Designing a minibinder against ferredoxin

Target, a bacterial ferredoxin: MALVITSACIDVKDGACTKVCPVDCIYEGGRMFYIHPVECVECGLCETICPVDAIAYDDELTPEMLPFATINRDYFSDAVTRLGEPGGWSVETTTTLDHPTVSDWQANGQEKPQT

Starting binder: NREIIERIFERRIRILERIAKKGGPDARKLKRFIKRLKIFVKRLLKSGDIELFERFDEKLIEFINYL

Predicted complex (target, then binder):
């Protein structure tokens, strides 16, 4: 159970969420922040503080938000950043990398390619 | 020490409930947070994780002061 950062964060990256996380499980990518679902303790502070309402509980995701549960999780996998479970954000974990779905967001006129 | 932690969180929750009752622009969001917070505190007390309590309470105090 975790919080999930969704599409409203893309190209906004407000950052208030990173300041309130008690375990520093929110990591900076190129176009959005990503929550590590294993490190997250589901305290809810980040959801409450986000000014653009980009963060949701994983048991309250709308259908349009559901893909972001996978996107947040897979960001840390070998397929994307290879961060694994770093044990908290540090300057060494900040990257310009994004999950491919986020990288392609609206860049080709669609949220998801259909091929 | 569990009883002390429980009393701390009871105090924090009373403060948050008073703020939510004042009806500021985000009162509904704050009421949802208070509901989730009560659940989180129960899990935290059951876990016995003192380090997490200390880190979370520090952030919770900062959040309350921001409001």
């Amino acid at each position: 159970m975790a919080l999930v950062i969704t599409s409203a964060c893309i190209d906004v990256k407000d950052g208030a969420c990173t300041k309130v996380c008690p375990v520093d499980c929110i990591y900076e990518g190129g176009r959005m922040f990503y929550i590590h679902p294993v490190e997250c303790v589901e305290c809810g502070l980040c959801e409450t503080i986000c000014p653009v309402d980009a963060i949701a509980y994983d048991d309250e995701l709308t259908p349009e938000m559901l893909p972001f549960a996978t996107i947040n999780r897979d960001y840390f996998s070998d397929a994307v950043t290879r961060l694994g479970e770093p044990g908290g954000w540090s300057v060494e974990t900040t990257t310009t990398l994004d999950h491919p779905t986020v990288s392609d967001w609206q860049a080709n006129g669609q949220e998801k390619p259909q091929t | 020490n569990r009883e002390i932690i429980e009393r701390i969180f009871e105090r924090r929750i009373r403060i948050l409930e008073r703020i939510a009752k004042k009806g500021g622009p985000d009162a509904r969001k704050l009421k949802r947070f208070i509901k989730r917070l009560k659940i989180f505190v129960k899990r935290l007390l059951k876990s016995g994780d003192i380090e997490l309590f200390e880190r979370f309470d520090e952030k919770l105090i900062e959040f309350i002061n921001y409001l």

Every structure described here, and every gain, loss or tie, is a computational estimate rather than a measurement.

1. Where does the binder's F63L variant land relative to the starting design? Prediction: On par. Leucine touches the same target residues as phenylalanine, L45, T48 and I49, and binder L60 now reaches target L45 too. This position on the binder's third helix seems to accept a hydrophobic side chain without a ring. The starting design remains the current lead.

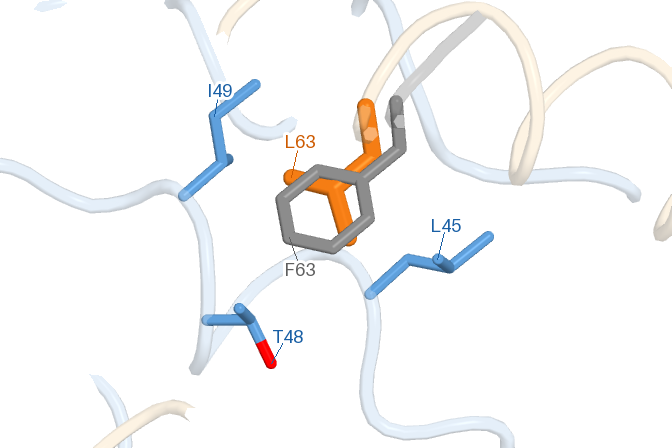
F63L beside target L45, T48 and I49, with the old side chain gray, the new one orange and target residues blue. In every panel, a dashed line is a polar contact in that particular model; the description keeps to bonds found in a majority of the models.

2. Is the F40Y+F63D+Y66R candidate a weaker or stronger partner for the target? Prediction: Weaker, it appears. Binder Y40 still rests on target V41 and C43, and R66 on target I49. D63 hydrogen-bonds to target T48 but lets go of I49. A carboxylate on this largely nonpolar patch may be costly, though the three substitutions cannot be judged separately.

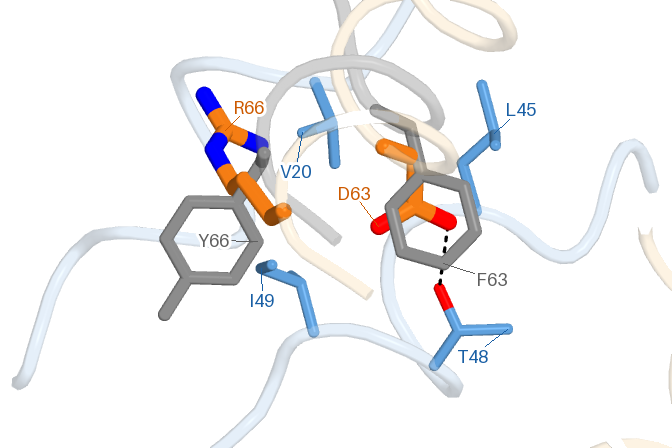
F63D and Y66R with target V20, L45, T48 and I49.

3. Is there any binding benefit from K29A+R43L+F56L? Prediction: None, and a large liability. The candidate has no reliable placement on the target, so we can reason only from what is removed. Alanine cannot reproduce binder K29's salt bridge to target D53 or its hydrogen bonds to the backbone of target E47, T48 and C50. R43L removes the charge paired with target E42, and F56L the ring lying against target P22, C43 and L45.

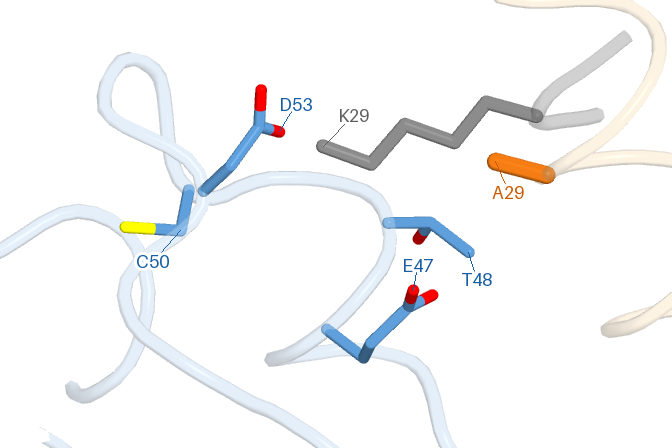
K29A with target E47, T48, C50 and D53.

4. Does R36Q+F56Q+F63T make this a weaker binder? Prediction: Yes, weaker. Binder position 36 trades salt bridges with target D59 and E60 for a hydrogen bond to the backbone of target E42. On the third helix, Q56 retains only target P22, and T63 only target L45. Lost charge pairing and thinner hydrophobic coverage could both contribute.

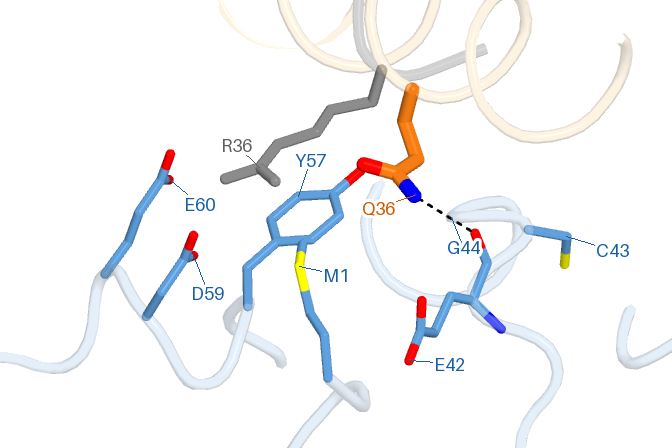
R36Q among target residues including E42, Y57, D59 and E60.

5. Where does F33V land relative to the current lead? Prediction: Far below it. From the binder's second helix, F33 spreads across target G44, L45 and T48, whereas valine reaches only T48. Binder K29 also loses hydrogen bonds to target E47 and C50, and binder R36 its salt bridge to target D59. Being hydrophobic is apparently not enough here: the side chain probably needs the reach and flat face of a ring.

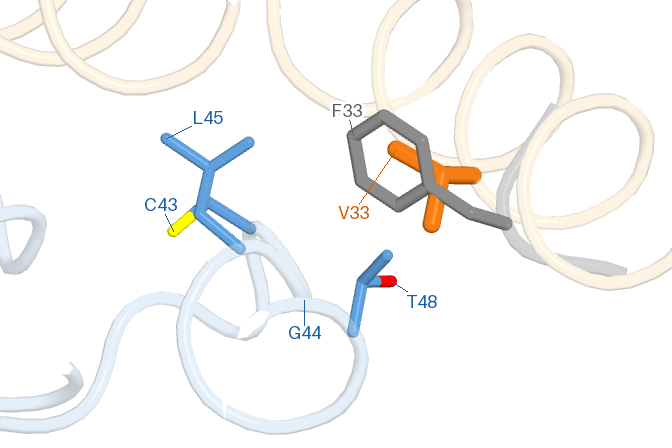
F33V with target C43, G44, L45 and T48.

6. Is A20L+V41I+L52Y a weaker or stronger partner for ferredoxin? Prediction: Weaker, it seems. Binder positions 20 and 41 make no lasting contact with the target before or after. Y52 keeps target V41 and adds V23, but binder K29 loses its hydrogen bond to target C50, and binder K59 slips off target P22. Extra bulk, at the interface or within the binder, may shift the fit.

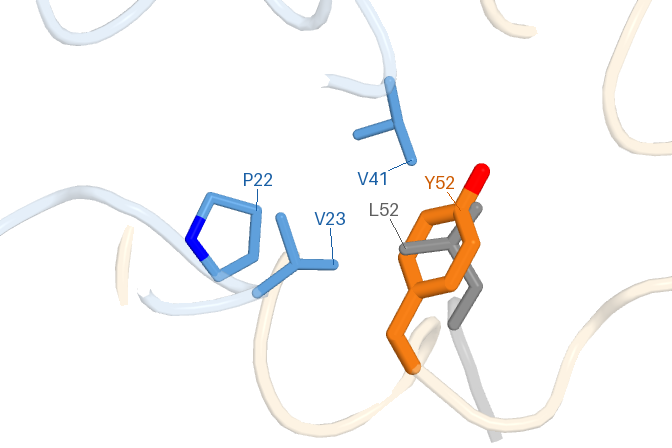
L52Y with target P22, V23 and V41.

7. Does binding gain anything from N1S+E6K+E54I? Prediction: Yes, a computed benefit. These positions lie at the binder's N-terminus and on its first and third helices, and none steadily touches the target. Binder L52 newly meets target P22, but the contacts offer little explanation. Removing glutamates and adding a lysine might suit this acidic target from a distance. The candidate becomes the current lead, and all three substitutions are carried forward.

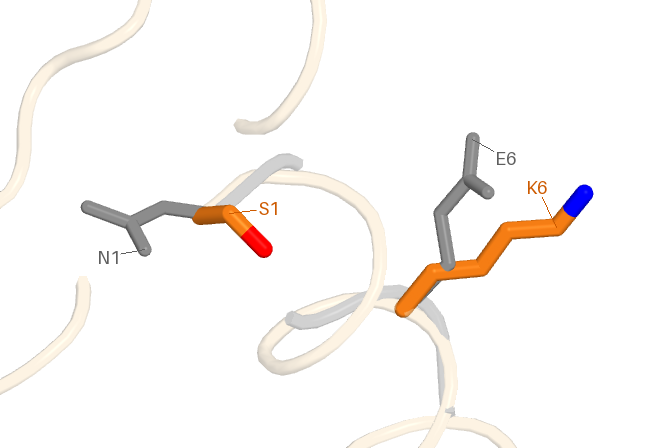
N1S and E6K, with no target residue near enough to draw.

8. Does R55K weaken the binder's hold on the target? Prediction: No, binding is about unchanged. Binder R55 leans on target P22, while lysine only grazes it, and binder L52 loses its contact with the same proline. Neither contact seems decisive, which cautions against crediting L52 for the previous gain. The current lead keeps R55.

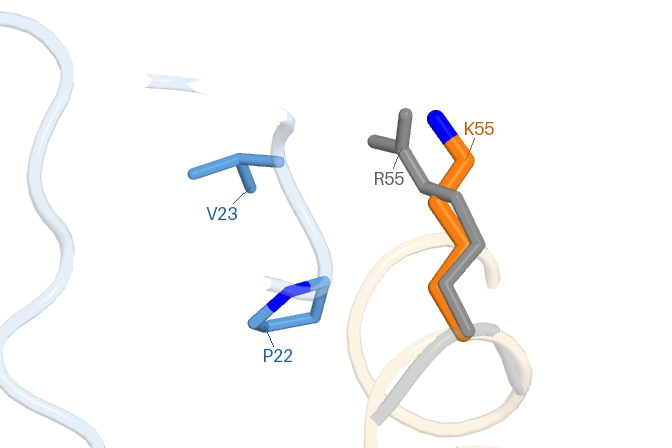
R55K with target P22 and V23.

9. Where does L52F stand against the current lead? Prediction: Far below it. Binder L52 sits against target P22 and V41; phenylalanine keeps P22 but exchanges V41 for V23. Losing V41 may matter, yet the tyrosine in candidate 6 keeps it and that design also falls behind. One reading that fits both is that an aromatic ring is too bulky for this spot.

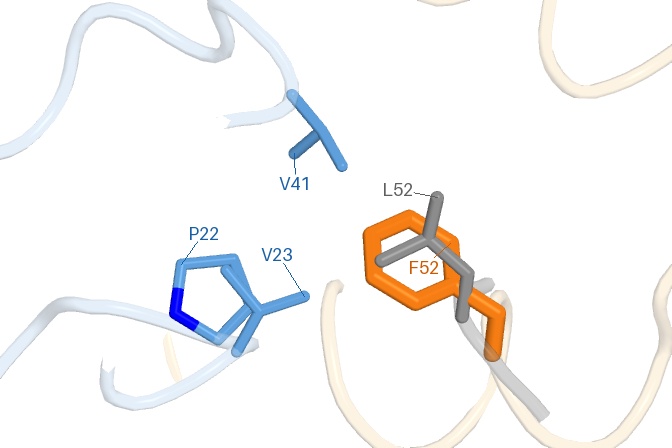
L52F with target P22, V23 and V41.

10. Does K29Y+R32N+F40I+F56R give a weaker or stronger partner? Prediction: Much weaker, it appears. No dependable bound arrangement emerges, so the new contacts are unknown. The binder gives up the charges that pair K29 with target D53 and R32 with target E47 and E60, along with the rings of F40 and F56 beside target C43. Arginine seems a poor match for the nonpolar site at 56, but the blame cannot be assigned to it alone.

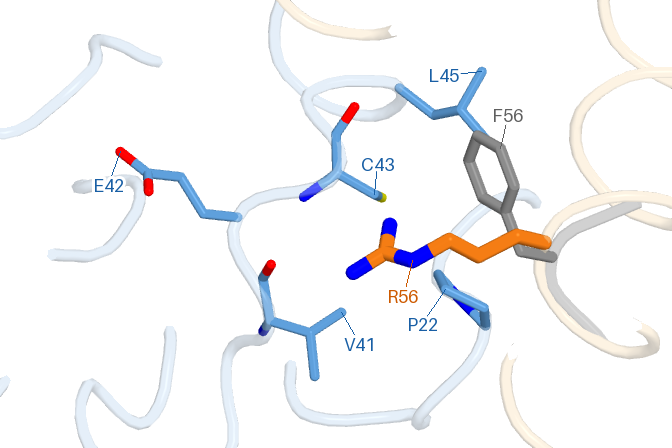
F56R, overlaid on the earlier design's pose, with target P22, V41, E42, C43 and L45.

11. Any binding benefit from S1N+G24K+D26K+R28K? Prediction: None, the set is a liability. None of these binder residues holds a steady target contact, and the loss of binder L52's contact with target P22 is tolerated in candidate 8, so the contacts leave this result unexplained. Perhaps the loop before the second helix depends on glycine's flexibility or on D26. Added positive charge, in any case, does not guarantee a gain.

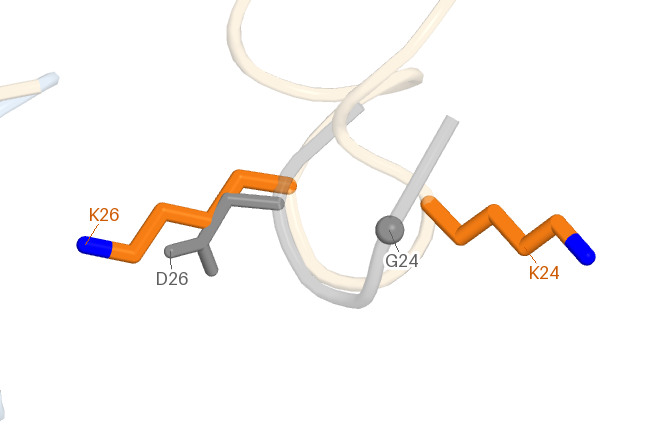
D26K and G24K, with no target residue close enough to show.

12. Does F33Y make this a weaker binder of ferredoxin? Prediction: No, a stronger one. Tyrosine preserves the ring's contacts with target G44, L45 and T48 and adds a hydrogen bond to the backbone of target C43. Because the substitution comes alone, the gain is its own, most likely from adding a polar anchor without sacrificing any packing. Y33 joins the current lead.

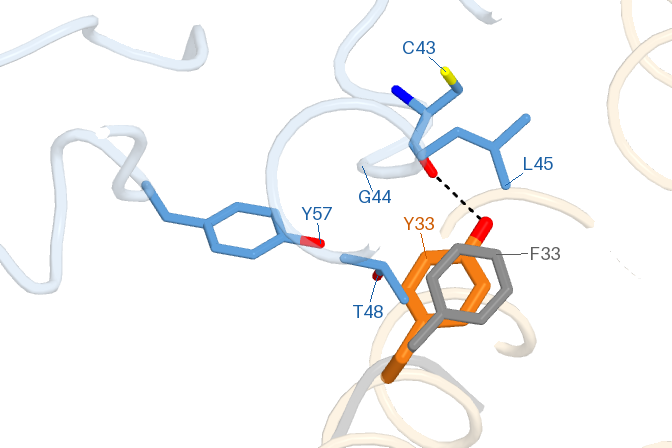
F33Y with target C43, G44, L45, T48 and Y57.

13. Where does Y33D land relative to this new lead? Prediction: Far below it. Aspartate touches and hydrogen-bonds to target T48, but abandons C43, G44 and L45 and brings a negative charge close to target E47. Binder K29 also stops resting against target E47 and T48. As with valine, a short side chain leaves the site uncovered, and here repulsion probably adds to the cost.

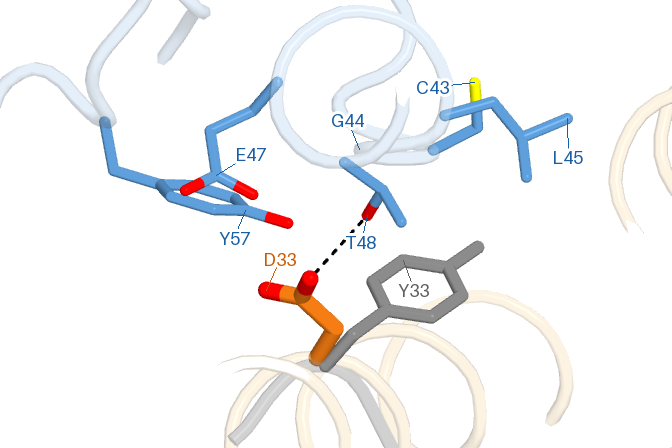
Y33D among target residues including C43, G44, L45, E47 and T48.

14. Is R36K+F40V+F56H+E62V a weaker or stronger partner? Prediction: Far weaker, it seems. Binder K36 keeps target Y57 and E60 but not D59, and position 62 stays at the fringe. V40 loses target V41 and E42, retaining only C43, while H56 merely brushes target P22, C43 and L45. Binder Y33's hydrogen bond disappears too. The eroded packing around target C43 is the likeliest cause, though no substitution is isolated.

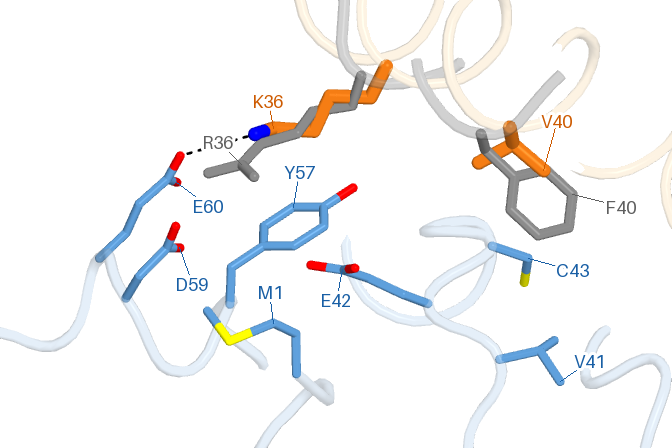
R36K and F40V among target residues including V41, E42, C43, Y57, D59 and E60.

15. Is there a binding benefit from E62I? Prediction: No benefit, no harm. On the binder's third helix, E62 only skims target K19, and isoleucine makes similarly faint contact with K19 and V20. The position is probably too peripheral for even a switch from charged to hydrophobic to register. The current lead stays as it is.

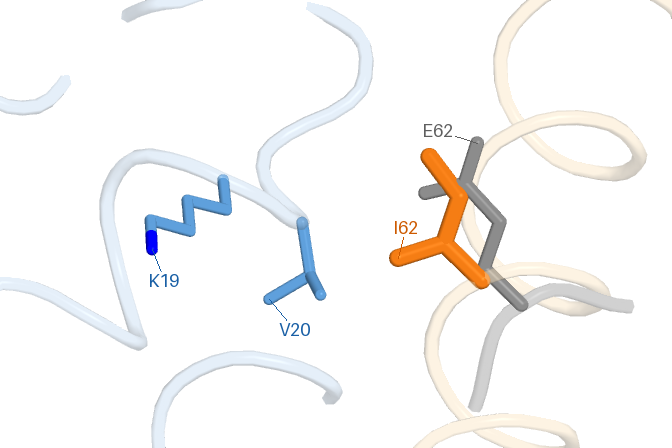
E62I with target K19 and V20.

16. Does L52K+F56L+E62R weaken binding? Prediction: Yes, greatly. The candidate cannot be placed on the target with confidence. In the current lead, binder L52 and F56 together cover target P22, V41, C43 and L45, and a charge at one position with a smaller side chain at the other plausibly spoils that cover. F56L also appears in candidate 3, but both times in company, so its own effect is uncertain.

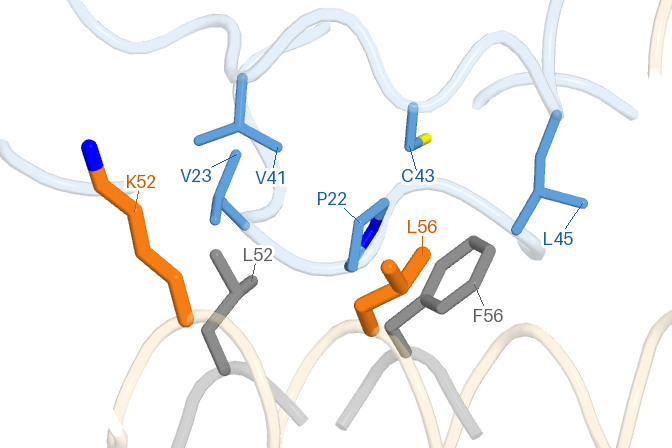
F56L and L52K with target P22, V23, V41, C43 and L45.

17. Where does R36K alone land relative to the current lead? Prediction: Level with it. Lysine still lies against target Y57 and pairs with E60. The salt bridge to target D59 goes, as do binder K29's contacts with target E47, at no apparent cost. This suggests that either long, basic side chain serves, and that the drop in candidate 14 involves its other substitutions. R36 is retained.

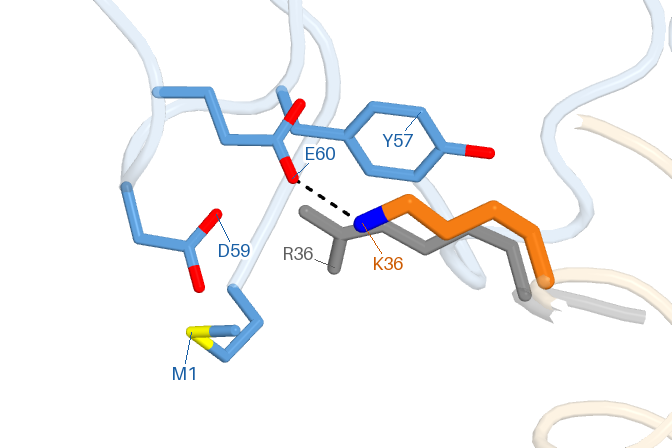
R36K with target M1, Y57, D59 and E60.

18. Is Y33R+R36V+L52I+Y66F a weaker or stronger partner for the target? Prediction: Much weaker, it appears. Binder R33 gains a salt bridge with target E47 but leaves C43, G44 and L45. V36 cannot pair with target D59 or E60, I52 hardly reaches target V41, and F66 stays on target I49. The new salt bridge seems unable to repay these combined losses.

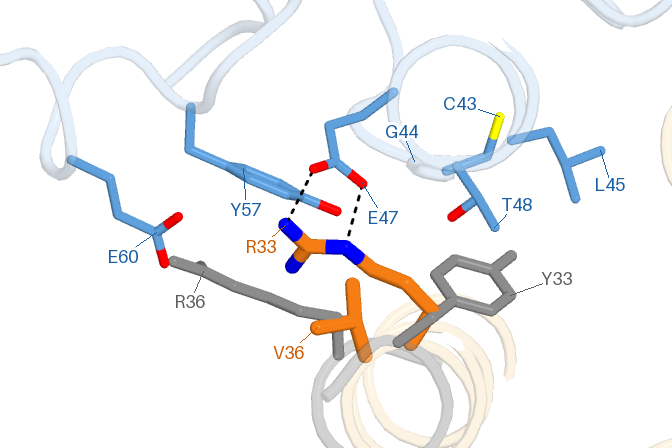
Y33R and R36V among target residues including C43, L45, E47, Y57 and E60.

19. Any binding benefit from I15T+I61M+E62I+Y66H? Prediction: Yes, a modelled benefit. Binder positions 15 and 61 have no lasting target contact, I62 only grazes target K19 and V20, and H66 rests on target I49 as tyrosine does. Binder K29 loses its packing against target E47. These contacts do not explain the gain. Since E62I alone is neutral, the other substitutions or the combination presumably account for it. All four are carried forward.

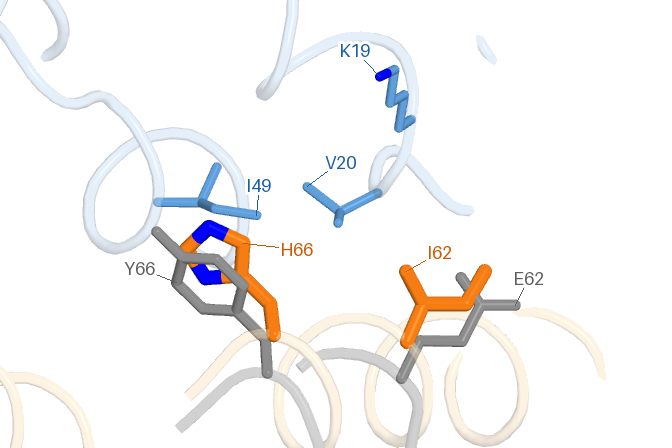
Y66H and E62I with target K19, V20 and I49.

Candidate 19 is the best design overall. It carries N1S+E6K+I15T+F33Y+E54I+I61M+E62I+Y66H, has a confidently modelled interface, and is predicted to bind far better than the starting design.

Final binder: SREIIKRIFERRIRTLERIAKKGGPDARKLKRYIKRLKIFVKRLLKSGDIELFIRFDEKLMIFINHL

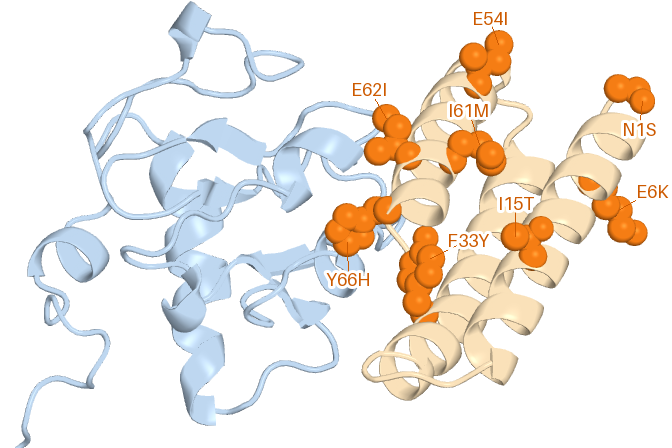
The whole final complex, with the target pale blue, the binder pale orange and side chains that differ from the start as orange spheres.

What, then, does this ferredoxin want from a binder? The predictions favor hydrophobic cover over target P22, V41, C43, L45 and I49, supplied by the binder's second and third helices. The clearest preferences are tyrosine at binder position 33, which both packs and hydrogen-bonds to the target backbone, and leucine at 52. Binder F40 and F56 look worth keeping, though that evidence comes only from combined substitutions. Position 63 accepts phenylalanine or leucine.

Around this center, the favored designs set basic side chains against the target's acids: binder K29 with target D53 and nearby backbone, R32 with target E47, R43 with target E42, and arginine or lysine at 36 with target E60. Binder positions 55 and 62 tolerate the single changes tried, and substitutions away from the interface can help or hurt. The predictions argue against short or charged residues at 33, aromatic bulk at 52, polar replacements in the hydrophobic center, and stripping the positive charges from its rim.